# Refining a minibinder against mycothiol S-conjugate amidase

The starting design is a helical minibinder of 86 residues, set against a mycothiol S-conjugate amidase from Bacillota. Every structure and outcome here comes from a structural model: plausible, but computed rather than measured.

Target sequence: MEKHIMVFGAHALDAELMGGPVLAKFCKRGYQGTIVHLTRGERGNPKKPPEVYGKQIEEEMVRVAQGLGAQAVWMGYPAGSLPPLEQIALDICKLIREKKPTVVITHWRGSLHPRHVLTHDAVVEGIRLAADGKIETGSKAYKVPHLYFGENCEDLNGFIPQVYIDIEDTFEEWFAALRNYELFRGGILSVPYEDYYRTMAKIRGIEVGLKLCRAFMVAPHVQDSLDE

Starting binder: GLVAAVAAGADAVRGSDDPEKKKVFKKALADYLAVVSDDKELKNVLKMLVKKLGKERTLEFIREAIDEFGIDPRFDEVLFVFRKVR

Here is the predicted structure of the unmutated complex.
Amino acid sequence: MEKHIMVFGAHALDAELMGGPVLAKFCKRGYQGTIVHLTRGERGNPKKPPEVYGKQIEEEMVRVAQGLGAQAVWMGYPAGSLPPLEQIALDICKLIREKKPTVVITHWRGSLHPRHVLTHDAVVEGIRLAADGKIETGSKAYKVPHLYFGENCEDLNGFIPQVYIDIEDTFEEWFAALRNYELFRGGILSVPYEDYYRTMAKIRGIEVGLKLCRAFMVAPHVQDSLDE
Amino acid sequence: GLVAAVAAGADAVRGSDDPEKKKVFKKALADYLAVVSDDKELKNVLKMLVKKLGKERTLEFIREAIDEFGIDPRFDEVLFVFRKVR
């Protein structure tokens, strides 16, 4: 069975910022890679209507995924009009049973952005549902072996690095891919995404005696419930 | 304008738990955040809100406005500016 890594983000760019260079590293090792966007983030440009910017993002996310050796999937939800968590979790359950990822990455829950918190909770629940044989989706139950939580600039409350991945070998292709997003290039917001994420990677590298790292928390073994 | 509506809404909720006043303020806040493009203006508005409401309550209202009105504003820019407000 070919191994699969999936990275889930709330908006286009989120997944690639937290897990892009790790996803590229795994894909170079023969993994299939999927970048999953709950929303396109199409309401995040004050200068363009959402329908215009959303189409731009759809084209950009494909180019970013290709640059990382992966594919992009938009869950189809409009920004600002997400369905209830339970529906999102069921949709994620179905996608997990289809793709059978051995590694899943999503946002750390300690986020200032409500949509990042929602995404975290939906992915955690979707994984739980995917492993539950009583949940009927037309596909067999599947247990995701490894779940990690990544850090974006909004997702730092209570974040304590537990896993460090050396990304020196994928850093340049990561940033080259990210530059397909106008948002990342600084054309839309005055946020210094490139400086910020380069600096984060350097700091995490220094912490473990490497040049460039991305850091993650490991999901607790929630399947080891105390109510056993 | 939108800034004036945000300021008036903040005054209304400053000493009140009235759900209708909170909803009016959150709507005004959501409308403003959806369109603001000037970082200096944004910083001044956030400073005004922190002065009126405190930093924690201001952040809570921002998060609630996003959730309640289904908007997806320039959050990263808001966050970076908000961190600079005392």

The binder meets a site made mostly of loops, chiefly through helix 4, helix 5 and the loop between them. On helix 4, R63, I66 and D67 lie against target P114, and D67 forms a salt bridge with target R115. In the loop, D72 hydrogen-bonds to target H11 and H113. On helix 5, F75 and L79 cover target L112, while F80 rests among target C153, V191, P192 and Y196.

Each mutant is compared with the baseline, the best design so far, and its swaps are kept only if it improves on that design.

## 1. Positions 66, 70 and 76

The first mutant swaps I to Y at position 66, G to T at 70 and D to Y at 76. By the model, it is less likely to bind.

In the baseline, I66 touches target P114, G70 grazes target R115, and D76 hydrogen-bonds to target Y193. The mutant cannot be placed reliably. Every swap adds bulk, so crowding is plausible, but none can be singled out.

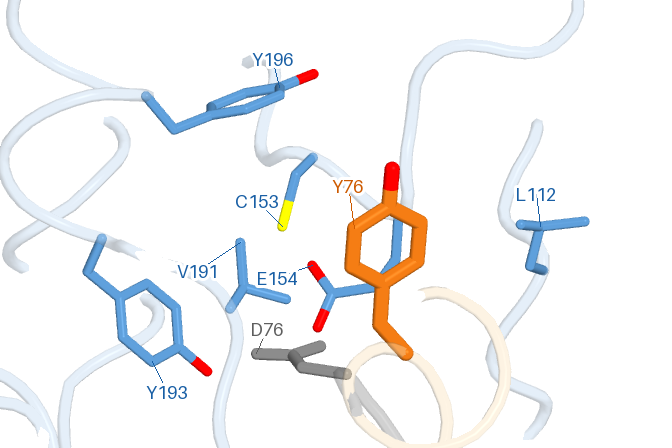
D to Y at position 76 near target E154, V191 and Y193, with the old side chain gray, the new one orange and target residues blue. The close-ups each come from a single predicted structure, whose polar contacts are dashed; a bond that most other predictions lack is treated as absent in the text.

## 2. Positions 67, 72 and 74

Swapping D to A at position 67, D to N at 72 and R to V at 74 makes the design far less likely to bind, by the model.

No dependable pose emerges. Alanine cannot keep D67's salt bridge, asparagine removes the charge beside the target histidines, and valine is much shorter than the arginine that reached target P46 and L189. Any of these could contribute.

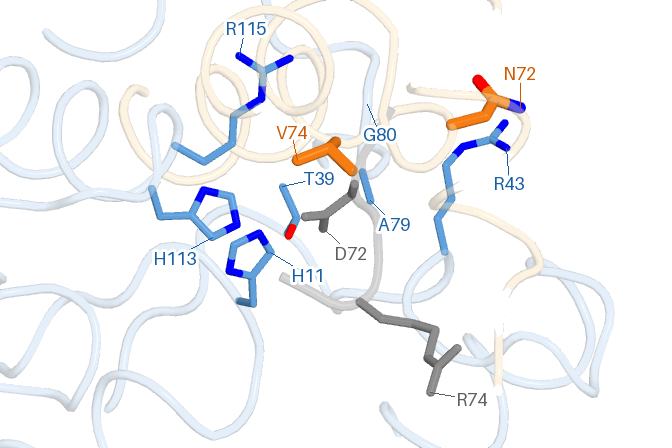
D to N at 72 and R to V at 74, with the mutant laid onto the earlier pose, near target H11, R43, H113 and R115.

## 3. Positions 77, 79 and 83

This mutant carries E to I at position 77, L to F at 79 and R to M at 83. The model finds it about as likely to bind as the baseline.

I77 trades a hydrogen bond to target S190 for nonpolar contact with target V191. F79 keeps target L112 and touches C153 instead of E154, while M83 loses the arginine's bond to the target C153 backbone. Gains and losses may cancel.

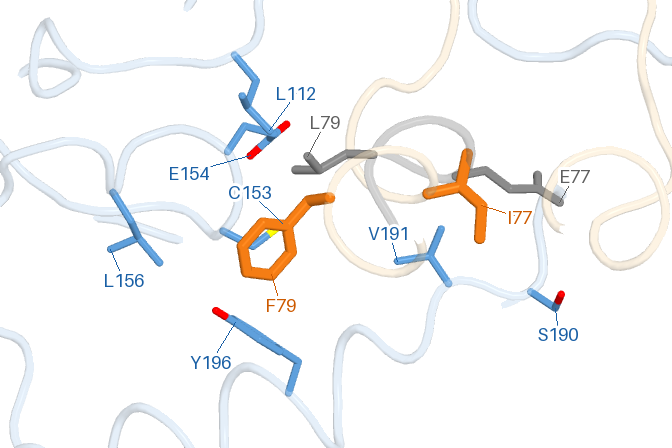
L to F at 79 and E to I at 77, with target L112, C153, S190 and V191.

## 4. Position 83

With R to L at position 83 alone, binding is predicted to be less likely.

Leucine cannot hydrogen-bond to the target C153 backbone, and the pose becomes uncertain. Yet methionine gave up that bond in mutant 3 without a net penalty. Either its companion swaps compensated or branched leucine fits less well.

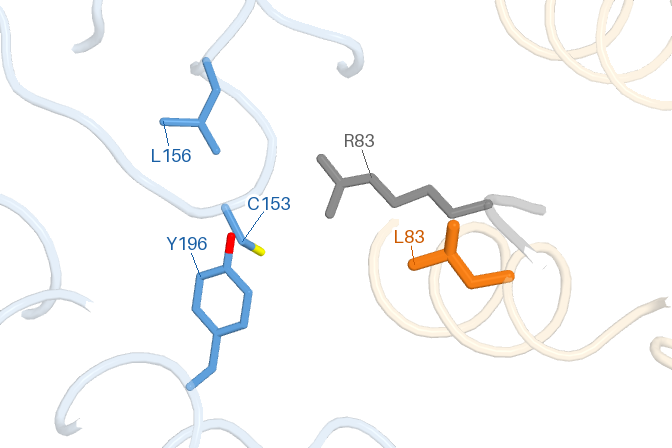
R to L at 83, beside target C153, L156 and Y196.

## 5. Position 80

Swapping F to M at position 80 leaves the design less likely to bind, by the model.

F80 lies against a largely nonpolar patch of target C153, V191, P192 and Y196. Methionine yields no trustworthy pose. It is also hydrophobic, so the patch probably favors the broad, rigid face of a ring.

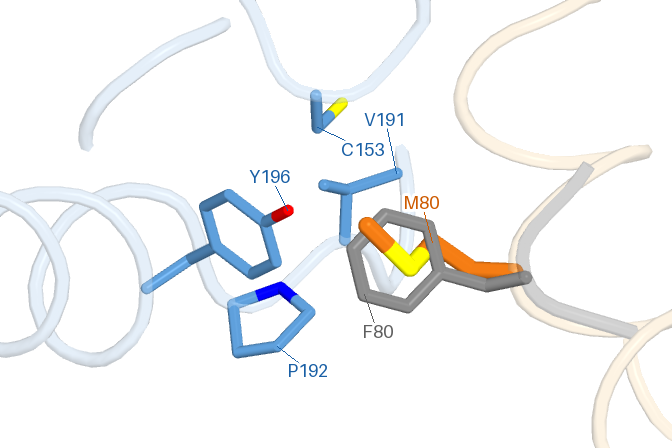
F to M at 80, among target C153, V191, P192 and Y196.

## 6. Position 76

The model rates D to F at position 76 as less likely to bind.

D76 sits close to target E154, so removing its negative charge might seem helpful. But phenylalanine also removes the hydrogen bond to target Y193, and the binder finds no settled position. Together with the tyrosine in mutant 1, this suggests a spot suited to a small polar group.

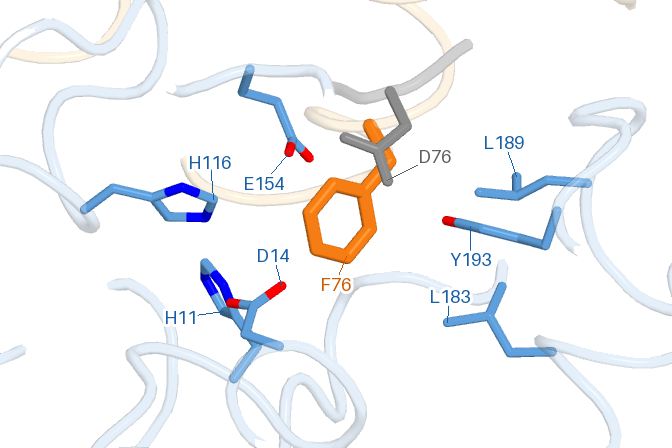
D to F at 76, with target H11, D14, E154 and Y193.

## 7. Position 59

After a swap of L to I at position 59, the design is less likely to bind, by the model.

L59 only brushes target L112, so the contacts do not explain why the mutant's pose is unreliable. Isoleucine branches closer to the backbone and might disturb helix 4.

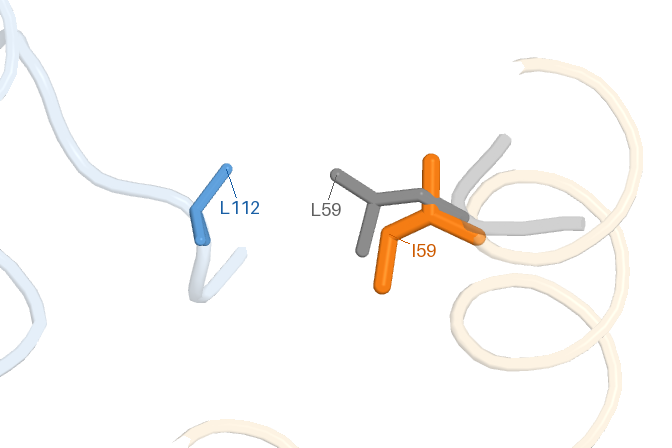
L to I at 59, next to target L112.

## 8. Position 73

Swapping P to D at position 73 makes the design far more likely to bind, by the model. This mutant becomes the baseline.

Proline had no lasting contact with the target. Aspartate nestles against the target's G41–G44 loop and hydrogen-bonds to the backbone of E42, R43 and G44. Backbone NH groups in a loop can cradle a carboxylate, which probably accounts for much of the gain.

Replacing proline may also free the binder's loop to adjust. The backbones of G70 and D72 gain hydrogen bonds to target R43 and H113 respectively, while I66 leaves target P114.

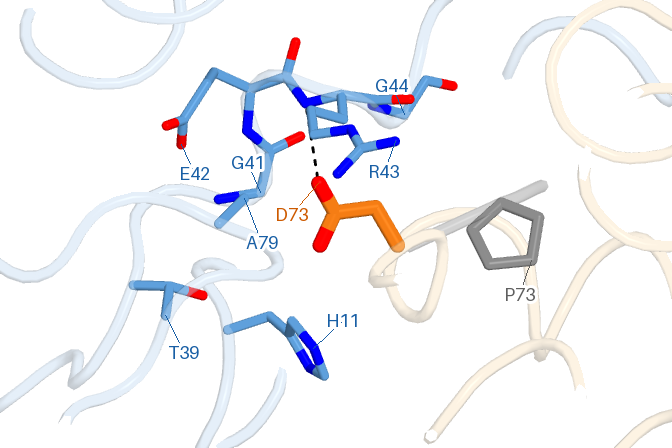
P to D at 73, with the old binder laid onto the new pose, beside target G41, E42, R43 and G44.

## 9. Position 37

With S to D at position 37, the predicted chance of binding stays about the same.

Serine skims target P46, K47, I188 and L189. Aspartate touches target K47 but forms no salt bridge, so the opposite charges seem to add little.

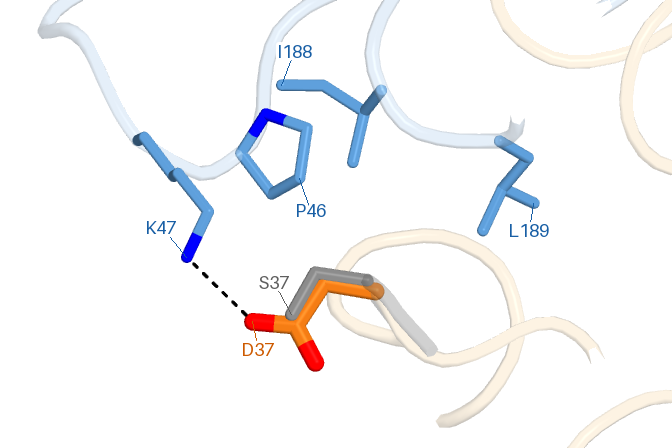
S to D at 37, near target P46, K47, I188 and L189.

## 10. Position 4

The swap of A to K at position 4 leaves the design no more or less likely to bind, by the model.

Neither side chain on helix 1 makes sustained contact with the target, which fits the result.

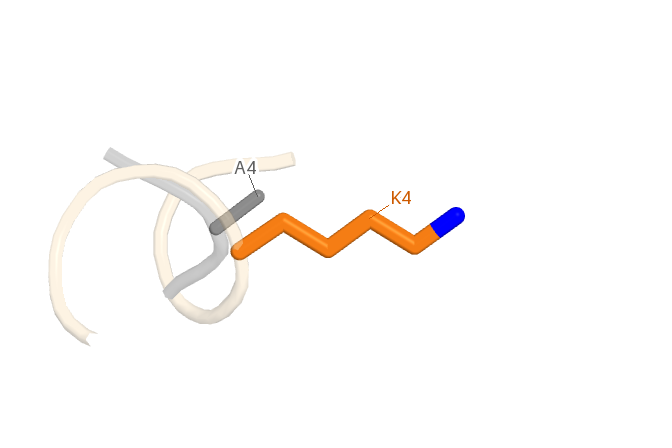
A to K at 4, with no target residue close enough to draw.

## 11. Positions 39, 70 and 75

Next come D to L at position 39, G to Y at 70 and F to R at 75. Binding becomes far less likely, by the model.

In the baseline, D39 touches target L189, G70's backbone bonds to target R43, and F75 lies against target L112, H113 and E154. The mutant has no credible pose. Losing glycine's flexibility or putting a charge against the target leucine could each be costly, though neither is tested alone.

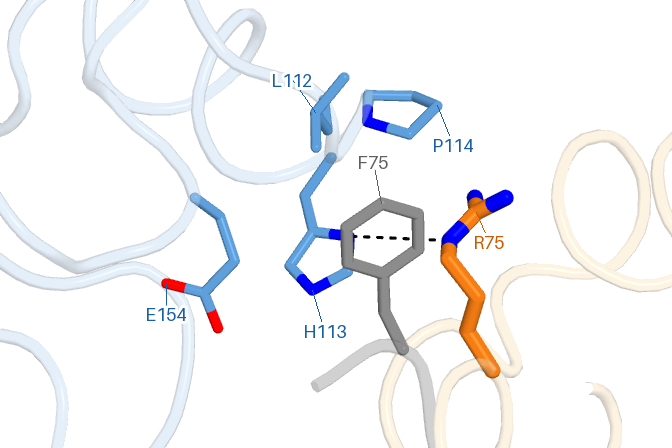
F to R at 75, with target L112, H113, P114 and E154.

## 12. Positions 35, 67 and 77

Combining V to L at position 35, D to V at 67 and E to Q at 77 gives a mutant modelled as about equally likely to bind.

Position 35 still only grazes target P46. V67 keeps contact with target P114 but loses the bonds to R115, suggesting that the salt bridge is dispensable here. In this baseline, E77 hydrogen-bonds to the target backbone at I188 and L189. Q77 bonds to the backbone of target G44 instead, and still lies against L189 and V191.

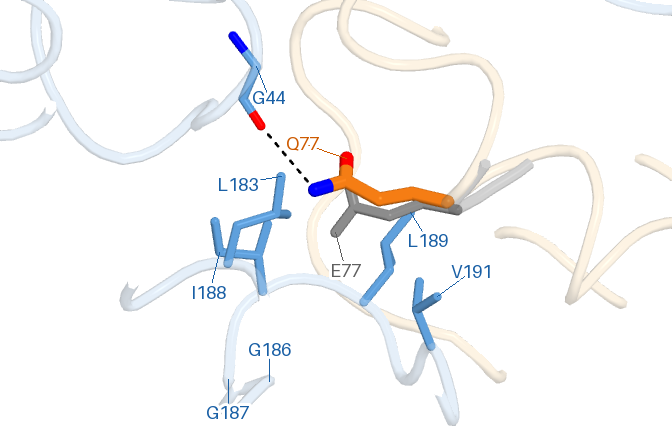
E to Q at 77, with target G44, I188, L189 and V191.

## 13. Position 58

The model sees essentially no change in the likelihood of binding for T to A at position 58.

Neither residue engages the target, and helix 4 appears to tolerate the smaller side chain.

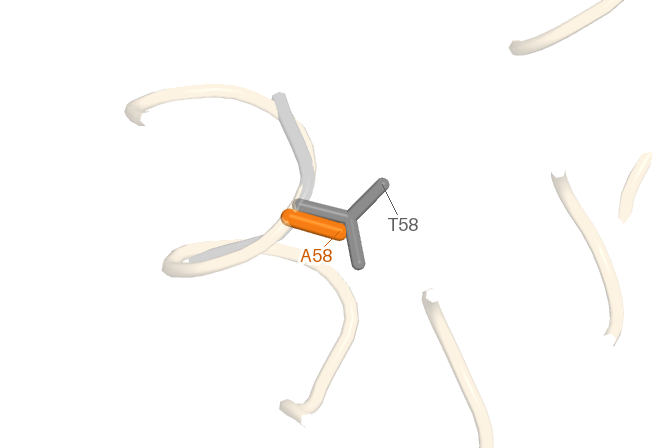
T to A at 58, with no target residue within drawing range.

## 14. Positions 4, 38 and 66

This mutant swaps A to K at position 4, D to N at 38 and I to L at 66. It is more likely to bind, by the model, and becomes the baseline with all three swaps.

The contacts do not explain the gain. Positions 4 and 66 have no steady target contact before or after, and 38 merely brushes target L189. Leucine generally favors helices more than isoleucine, so an effect on the fold is possible. K4 alone made no difference in mutant 10, but credit within this combination remains unassigned.

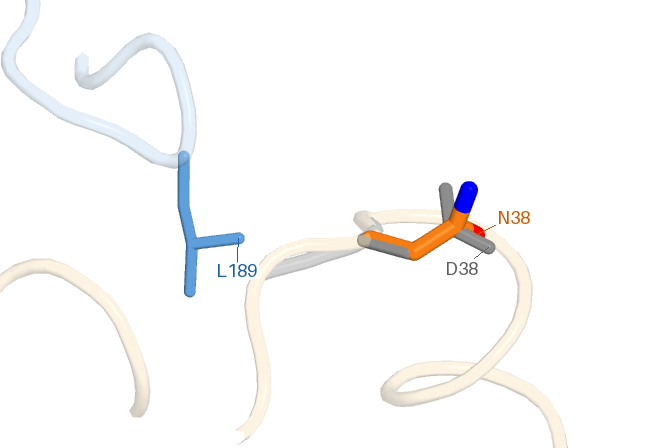
D to N at 38, beside target L189.

## 15. Positions 73, 74 and 77

Swapping D to V at position 73, R to L at 74 and E to I at 77 leaves the design far less likely to bind, by the model.

The nonpolar side chains cannot reproduce the bonds from D73 and E77 to the target backbone, and the model cannot place the binder with confidence. Mutant 8 makes the loss of D73 a likely contributor, though R74's contact with target G44 and P46 may matter too.

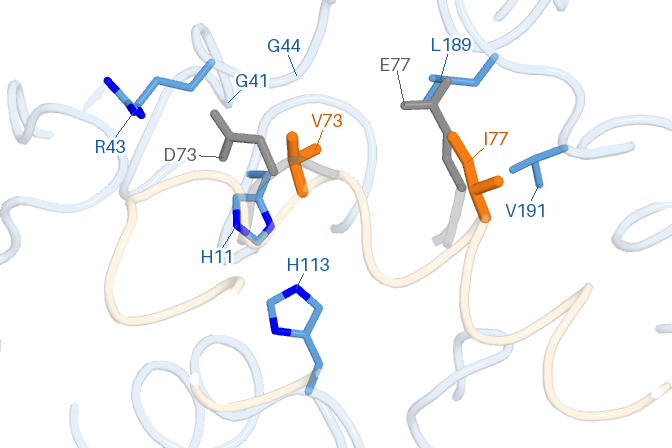
D to V at 73 and E to I at 77, with target G41, R43, G44, L189 and V191.

## 16. Position 77

By the model, E to R at position 77 is far less likely to bind.

Arginine still touches target L189, but loses V191 and the bonds to the target backbone at I188 and L189. Mutants with glutamine or, in the starting design, isoleucine held level while touching target V191. The trouble may therefore be arginine's length and positive charge, beyond simply losing the acid.

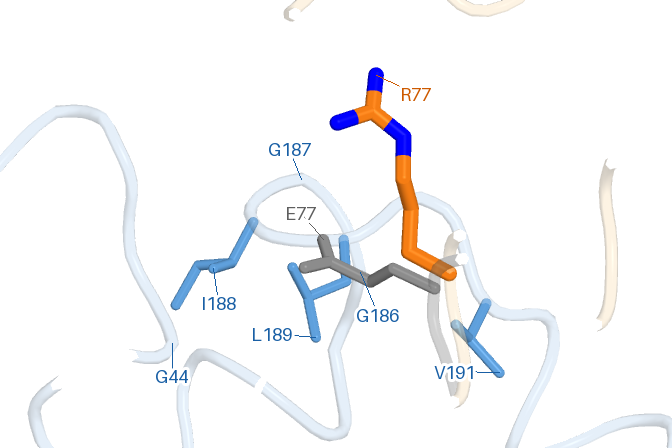
E to R at 77, near target G44, I188, L189 and V191.

## 17. Positions 72, 76 and 83

With D to Q at position 72, D to E at 76 and R to Y at 83, predicted binding is much less likely.

Q72 gains a bond to the target A79 backbone, but loses the hydrogen bond to target H11 and the salt bridge that D72 makes with R115 in this baseline. E76 loses target Y193 and brings its charge near target D14 as well as E154. Position 83 has little contact either way. The longer side chains at 72 and 76 may overshoot their partners, though their effects cannot be separated.

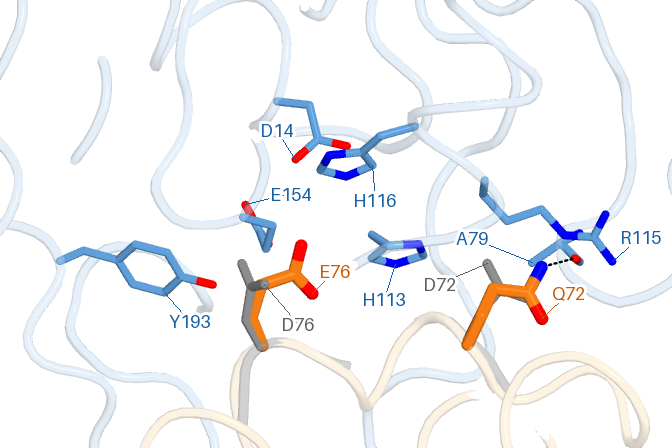
D to Q at 72 and D to E at 76, with target D14, A79, R115, E154 and Y193.

## 18. Position 79

Swapping L to K at position 79 makes the design less likely to bind, by the model.

Lysine gains a hydrogen bond to the target C153 backbone but gives up target L112. Phenylalanine kept that contact in mutant 3, so nonpolar cover here seems worth more than the new bond.

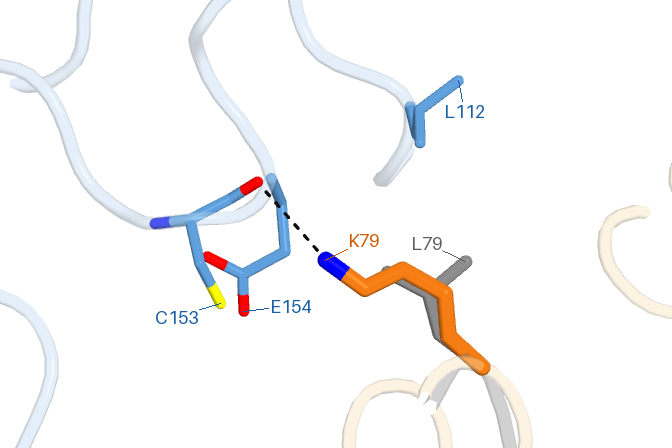
L to K at 79, with target L112, C153 and E154.

## The resulting design

The best design is mutant 14, which carries K4, N38, L66 and D73. By the model, it is far more likely to bind than the start, and its interface is predicted with confidence.

Final binder: GLVKAVAAGADAVRGSDDPEKKKVFKKALADYLAVVSNDKELKNVLKMLVKKLGKERTLEFIREALDEFGIDDRFDEVLFVFRKVR

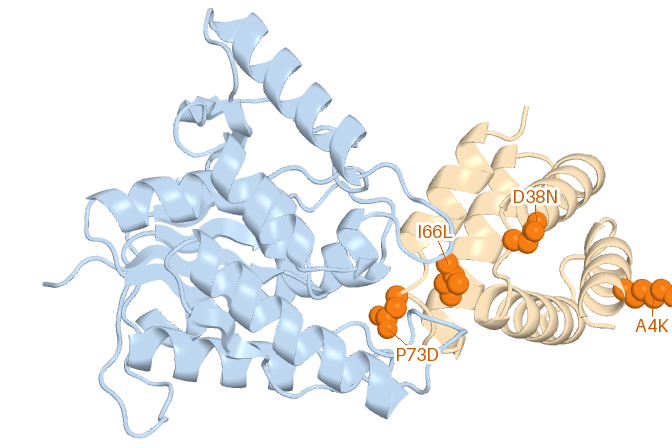
The whole final complex, with the target pale blue, the binder pale orange and the side chains that differ from the start as orange spheres.

## What this target wants from a binder

Most clearly, the predictions favor an aspartate at binder position 73, bonded to the backbone of the target's G41–G44 loop. They also favor keeping a short acid at 72 for target H11 and R115, and another at 76 for target Y193. The evidence for D72, like that for G70, R74 and F75, comes only from combined swaps.

On helix 5, the model prefers an aromatic ring at 80 against the target's V191–Y196 patch, and hydrophobic side chains at 75 and 79 over target L112. Position 77 suits glutamate, or apparently glutamine, beside target L189 and V191.

The predictions argue against positive charge at 77 or 79, larger residues at 76, and stripping the polar side chains from the 72–74 loop. Even conservative swaps at the edge of the site, such as isoleucine at 59, can lower the predicted chance of binding.